# Reviewing a minibinder against adenine phosphoribosyltransferase

The target is adenine phosphoribosyltransferase, a purine salvage enzyme, from Streptococcus pyogenes. Its site is a largely hydrophobic helical surface, bordered by charged side chains, strands and loops.

Target sequence: MDLTNYIASIKDYPKAGITFRDISPLMADGKAYSYAIREIAQYACDKDIDMVVGPEARGFIIGCPVAVELGIGFAPVRKPGKLPRDVVSADYEKEYGLDTLTMHADAIKPGQRVLIVDDLLATGGTVKATIEMIEKLGGIVAGCAFLIELEGLNGRHAIRNYDYKVLMQFPG

Starting binder, 66 residues: VKKKKYNFLSPESYKQFGKIMQPFAAAADDDDDDPEMYEEFRQAYRALRRANGLDDDGDFPFFFSQ

Co-folded model of the target and the binder:
Amino acid sequence: MDLTNYIASIKDYPKAGITFRDISPLMADGKAYSYAIREIAQYACDKDIDMVVGPEARGFIIGCPVAVELGIGFAPVRKPGKLPRDVVSADYEKEYGLDTLTMHADAIKPGQRVLIVDDLLATGGTVKATIEMIEKLGGIVAGCAFLIELEGLNGRHAIRNYDYKVLMQFPG
Amino acid sequence: VKKKKYNFLSPESYKQFGKIMQPFAAAADDDDDDPEMYEEFRQAYRALRRANGLDDDGDFPFFFSQ
């Protein structure tokens, strides 16, 4: 199946110079959606994954079904103030400052093997911060999976020392 | 222990989950944190787990704690 037929590209949205990669058509098609999730689950099935971790909100769209297919739990990564209970945090650089991400302090036990799942690999800032939080908790990042990579943003550099899978690639 | 029965959910289950998650995909990012939308997501996710024969083992409420 060619999943790129299920991605709408919207030029100059939400701002001039940005091409938005809309995954709504993929989500609306049960065969395309199930195919995408199965490809990630097959990538992960021999890695002894204990927990899937994914950032809000679009990473939940992909990561939650992957966790279900693998028969394991899902732990969210969210912006500060969005998770109840104690969290760990990590900062990452973006073009005009720092952003912060959080996850529950009890989400990962030491030695647990984690699959990171997101819809998009752009600059790699989000996945780098997620890796930092998982490793702070003593977890092992056994793989990373993405629906889309924006090749021109070189996010693969941030995860160059980790195993990863990307289902689709766009220039930018 | 070694061999895990791999049970894939139906395309219809994915279509139903995708329908509930559409508002999350439409956001350009991070601005719209609607509590009702996240409650619908939580219920949809639990339904997806039940469709795959998984139970809620009590360590899973990642969006709300009571």

The binder lays two helices across target Tyr33, Phe60, Ile61, Cys64, Pro65 and Val68. Its N-terminal loop runs past target Arg38 and Glu69, and its C-terminal loop reaches target Phe74. Every structure and outcome here is computed, and none rests on a binding measurement.

## Step 1: valine in place of Tyr14

Valine in place of binder Tyr14 ranks about level with the starting design and is not kept. In the first helix, tyrosine touches target Tyr33, Ser34, Ile37 and Pro65 and hydrogen-bonds to Glu69. Valine reaches only Tyr33, but new hydrogen bonds from binder Tyr6 to the target backbone may compensate.

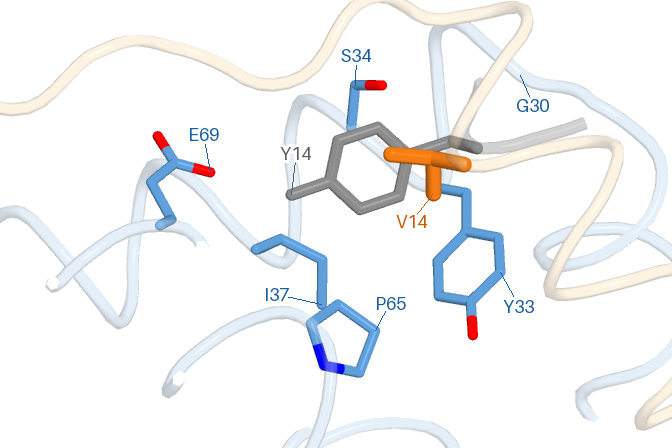
Valine (orange) in place of binder Tyr14 (gray), with target residues in blue, including Tyr33, Pro65 and Glu69. In every panel, a dashed line is a polar contact in that particular model; the text follows the consensus of the predictions, so the two can differ.

## Step 2: alanine in place of Gln22

With alanine in place of binder Gln22, the design ranks lower than the start. This first-helix glutamine hydrogen-bonds to target Ser24 and rests against Met27. Alanine may be too small to cover that patch, though the variant has no reliable modelled placement to confirm this.

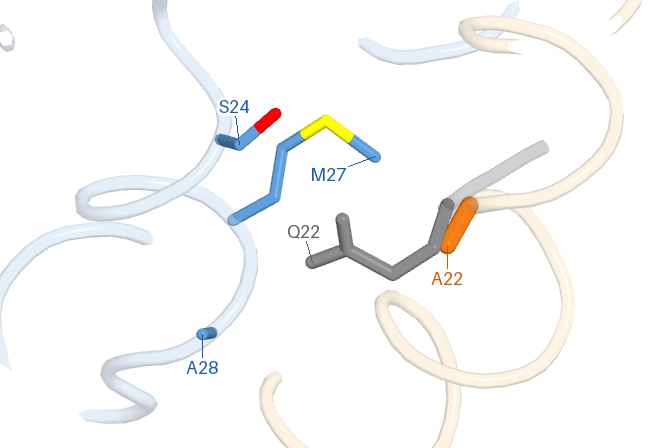
Alanine in place of Gln22, with target Ser24, Met27 and Ala28.

## Step 3: lysine in place of Gln22

Lysine in place of binder Gln22 also scores below the start, again with an uncertain placement. Its positive charge may suit the uncharged surface of target Ser24 and Met27 poorly.

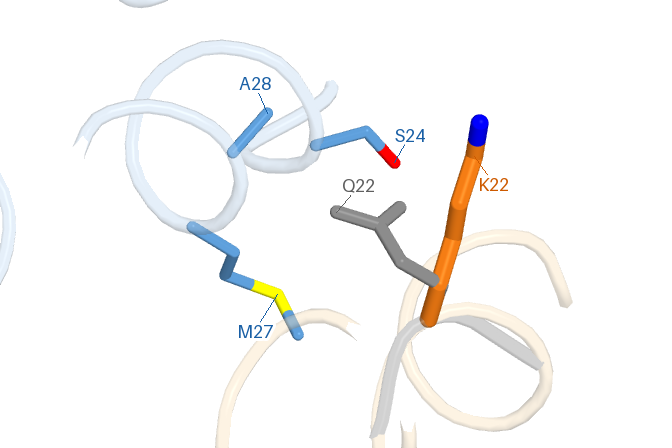
Lysine in place of Gln22, with target Ser24, Met27 and Ala28.

## Step 4: tyrosine in place of Phe60

Tyrosine in place of binder Phe60 leaves the ranking essentially unchanged, so the start stays. The C-terminal loop's phenylalanine lies against target Phe74, whereas tyrosine only grazes Gly73, suggesting that this aromatic pairing is dispensable.

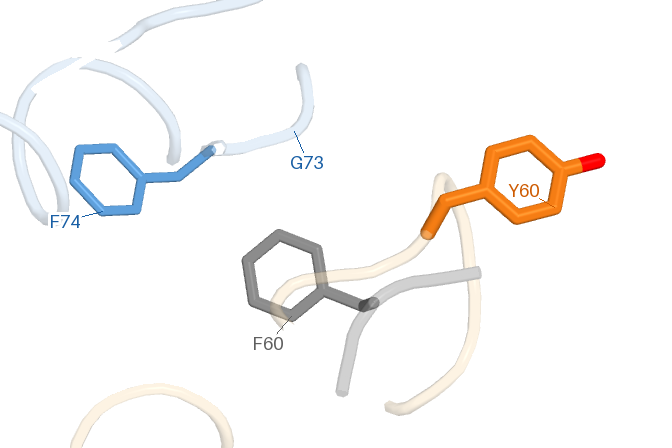
Tyrosine in place of binder Phe60, with target Gly73 and Phe74.

## Step 5: histidine in place of Phe8, threonine in place of Gln22, isoleucine in place of Phe60

Together, binder His8, Thr22 and Ile60 rank slightly lower than the start. Histidine loses the packing against target Arg38 and Glu69, and isoleucine that against Phe74. Threonine brushes target Met27 without bonding to Ser24. Any of these losses could contribute.

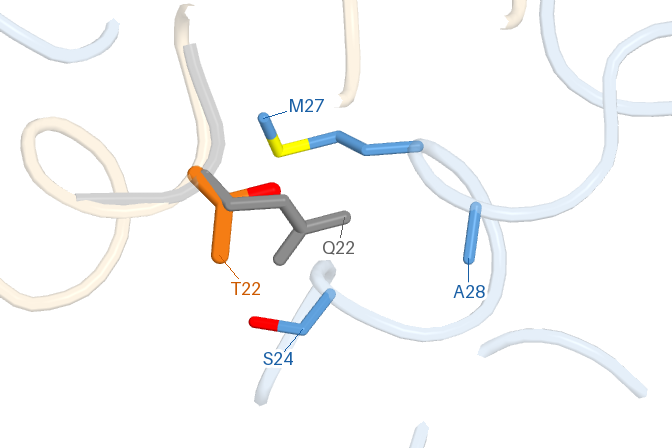
Threonine in place of Gln22, with target Ser24, Met27 and Ala28.

## Step 6: tyrosine in place of Phe24

Tyrosine in place of binder Phe24 underperforms the start in silico, and no dependable arrangement of the complex emerges. The first-helix phenylalanine meets target Ala57 and Ile61, nonpolar neighbors among which an added hydroxyl may be costly to bury.

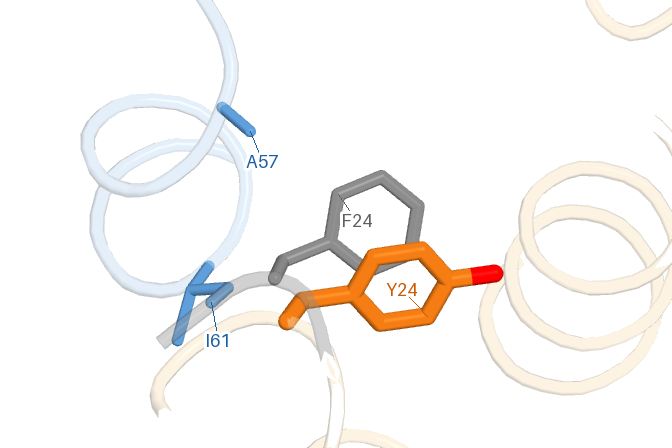
Tyrosine in place of Phe24, with target Ala57 and Ile61.

## Step 7: glutamine in place of Tyr14, tryptophan in place of Phe24, phenylalanine in place of Asn52

The binder with Gln14, Trp24 and Phe52 scores far below the start. Its position on the target is unresolved, so explanations are tentative. Glutamine removes a ring beside target Tyr33, tryptophan may crowd Ala57 and Ile61, and phenylalanine cannot make the second helix's hydrogen bond to the backbone of target Val68.

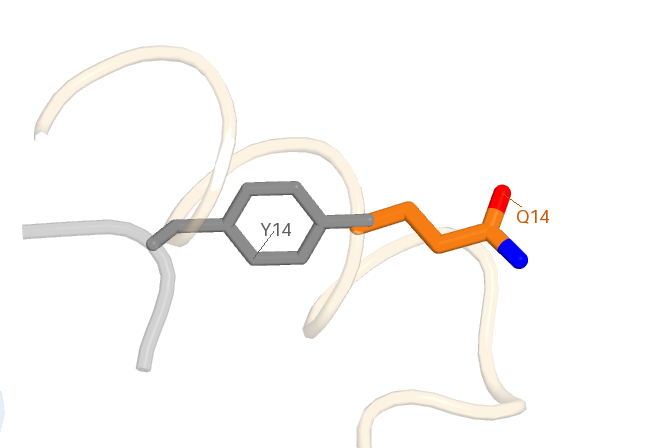
Glutamine in place of Tyr14, with the old binder overlaid on the new pose and no target residue near enough to draw.

## Step 8: glutamate in place of Phe8, tryptophan in place of Asp33 and Tyr38

Combining Glu8, Trp33 and Trp38 in the binder ranks lower than the start. The binder shifts, and Glu8 finds no lasting partner. Trp33, between the helices, trades salt bridges with target Arg78 and Lys82 for contact with Ala57 and Ile61. Binder Trp38 touches target Phe60 and Arg78 but loses tyrosine's hydrogen bond to the arginine. The added hydrophobic contact apparently fails to repay these losses.

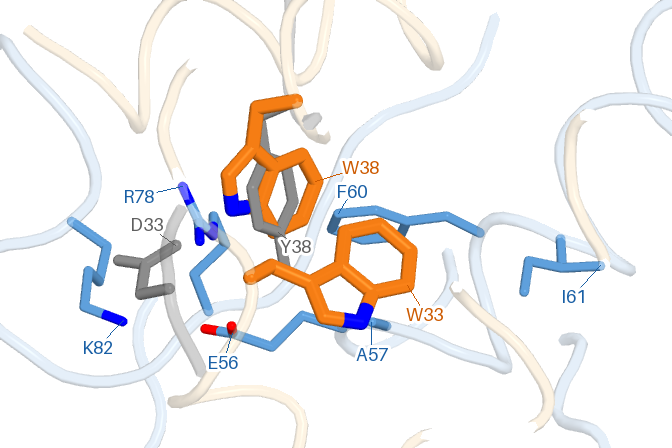
Tryptophan in place of Asp33 and Tyr38, with target Ala57, Phe60, Ile61, Arg78 and Lys82.

## Step 9: leucine in place of Tyr6

Leucine in place of binder Tyr6 ranks slightly higher and becomes the best design so far. This N-terminal loop position still touches target Ala41, but exchanges Glu69 and Leu70 for Gln42 and Cys45. The smaller, branched side chain may fit that target helix more closely.

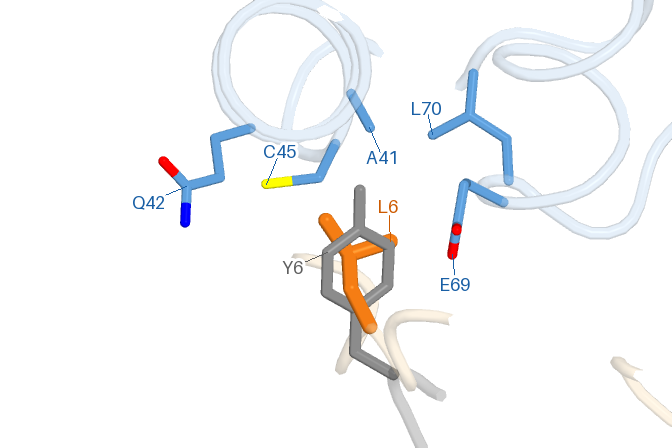
Leucine in place of Tyr6, with target Ala41, Gln42, Cys45, Glu69 and Leu70.

## Step 10: isoleucine in place of Leu9, methionine in place of Tyr14, alanine in place of Phe62

Binder Ile9, Met14 and Ala62 together score slightly above the best design so far and are carried forward. Isoleucine adds nonpolar contact with target Pro65 and Val68. Methionine stays against target Tyr33, Ser34 and Pro65 without tyrosine's hydrogen bond to Glu69. Alanine gives up packing with target Cys64, Phe74 and Pro76, while its backbone bonds to His104. Binder Asn7 also gains hydrogen bonds to the target backbone. No single mutation can take the credit.

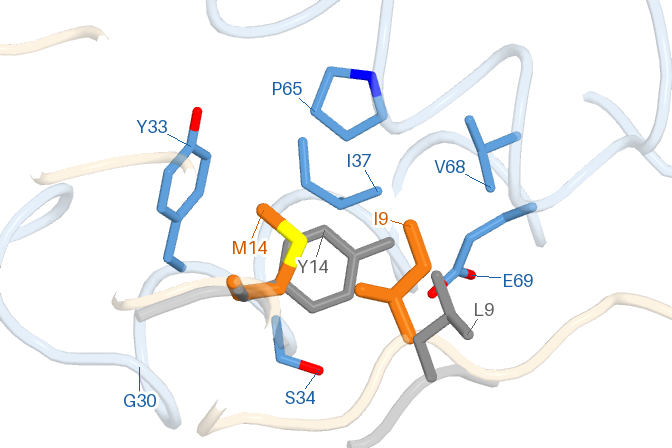
Methionine in place of Tyr14 and isoleucine in place of Leu9, with target Tyr33, Ser34, Pro65, Val68 and Glu69.

## Step 11: glutamine in place of Val1, methionine in place of Asp59, glutamate in place of Ser65

With Gln1, Met59 and Glu65 in its terminal loops, the binder outperforms the best design so far in silico and replaces it. Methionine removes a negative charge near target Asp106 and settles against Phe74, Ala75 and Pro76. Glutamine only skims target Asp48, and glutamate loses serine's backbone hydrogen bond with target Lys82. Exchanging repulsion for packing is a plausible explanation, but is not tested alone.

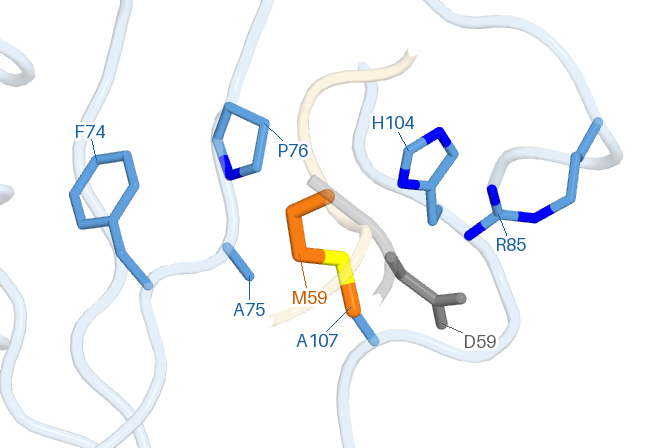
Methionine in place of Asp59, with target Phe74, Ala75, Pro76 and Ala107.

## Step 12: valine in place of Gln22

Valine in place of binder Gln22 scores on a par with the best design so far and is not adopted. It loses the hydrogen bonds to target Ser24 but retains contact with Met27. Alongside the earlier substitutions, this suggests that uncharged packing matters more than those bonds, although the surrounding binder has changed.

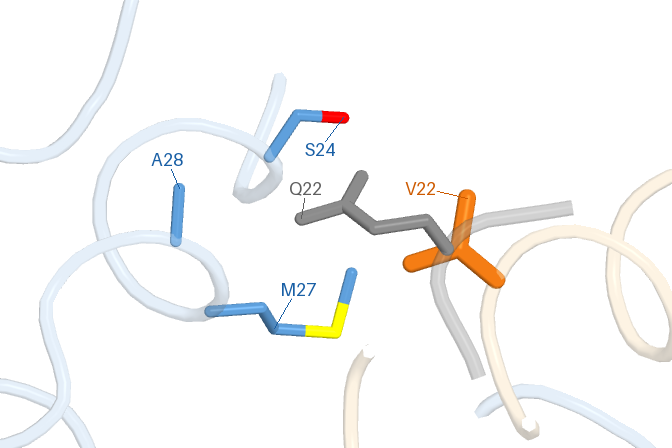
Valine in place of Gln22, with target Ser24, Met27 and Ala28.

## Step 13: tyrosine in place of Phe17, leucine in place of Tyr45, isoleucine in place of Leu54

Binder Tyr17, Leu45 and Ile54 jointly rank lower than the best design so far. Tyrosine keeps target Tyr33 and Pro65 as neighbors and adds a hydrogen bond to the backbone of target Phe60. Leucine still meets target Cys64, but isoleucine leaves Gly71 and scarcely reaches Val68. Looser packing and hydrogen bonds lost at binder Asn7 may outweigh the new bond.

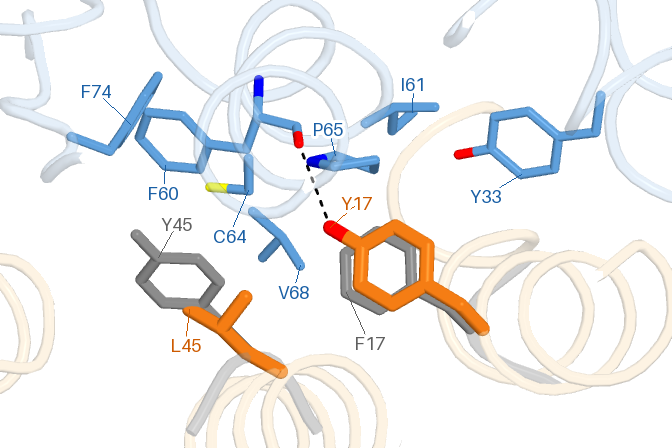
Tyrosine in place of Phe17 and leucine in place of Tyr45, with target Tyr33, Phe60, Cys64 and Pro65.

## Step 14: alanine in place of Met21

Alanine in place of binder Met21 ranks higher than the best design so far and is kept. It gives up target Phe60 but still touches Ile61, which binder Phe41 now reaches too. A small, helix-favoring residue in the first helix may leave room for the second to pack.

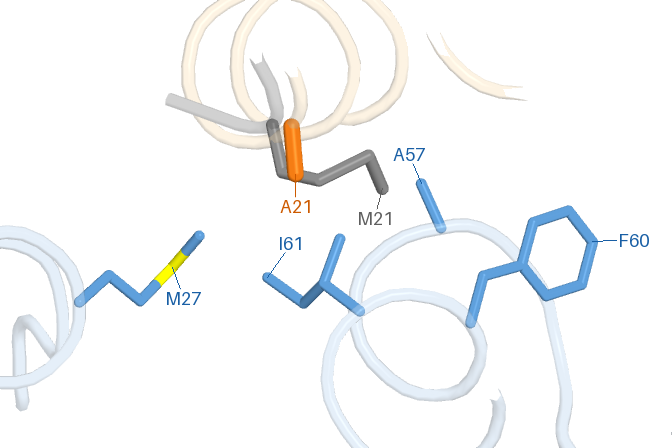
Alanine in place of Met21, with target Met27, Ala57, Phe60 and Ile61.

## Step 15: phenylalanine in place of Met14

Phenylalanine in place of binder Met14 scores below the best design so far, so methionine stays. Both touch target Tyr33, Ser34, Ile37 and Pro65, so these contacts do not explain the drop. Binder Asn7 and Ile9 lose backbone hydrogen bonds to the target, suggesting that the rigid ring disturbs this version of the loop.

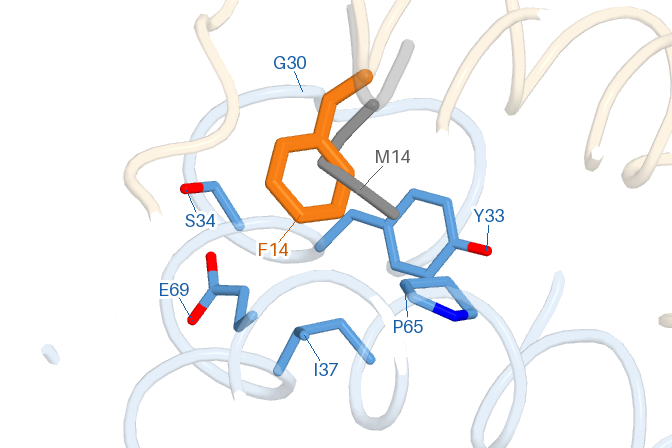
Phenylalanine in place of Met14, with target Tyr33, Ser34, Ile37 and Pro65.

## The final design and what the target wants

The overall best comes from step 14: QKKKKLNFISPESMKQFGKIAQPFAAAADDDDDDPEMYEEFRQAYRALRRANGLDDDGMFPAFFEQ

It carries Gln1, Leu6, Ile9, Met14, Ala21, Met59, Ala62 and Glu65 and ranks far higher than the start, with moderate confidence in its predicted interface.

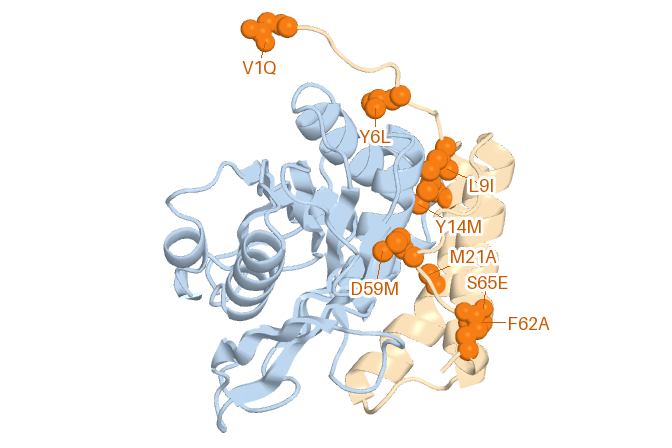
The final complex, with the target pale blue, the binder pale orange and side chains that differ from the start as orange spheres.

The predictions favor a hydrophobic helical face with carefully sized side chains. Binder Met14 and Phe17 cover target Tyr33 and Pro65, while a small Ala21 and aromatic Phe24 and Phe41 cover the patch around target Phe60 and Ile61. Binder position 22 suits an uncharged residue that packs against target Met27, either glutamine or valine.

At the edges, the predictions favor aliphatic side chains at binder positions 6 and 9, with the loop's backbone hydrogen bonds intact, and an acidic binder Asp33 facing target Arg78 and Lys82. Nonpolar binder Met59 appears to suit the strand around target Ala75. Evidence for positions 9, 33 and 59 comes only from combined mutations.

In the binder, the predictions disfavor alanine or lysine at 22, tyrosine at 24 and phenylalanine in place of Met14. More tentatively, they argue against a negative charge near target Asp106 and against trading the polar contacts at target Arg78 for bulky rings.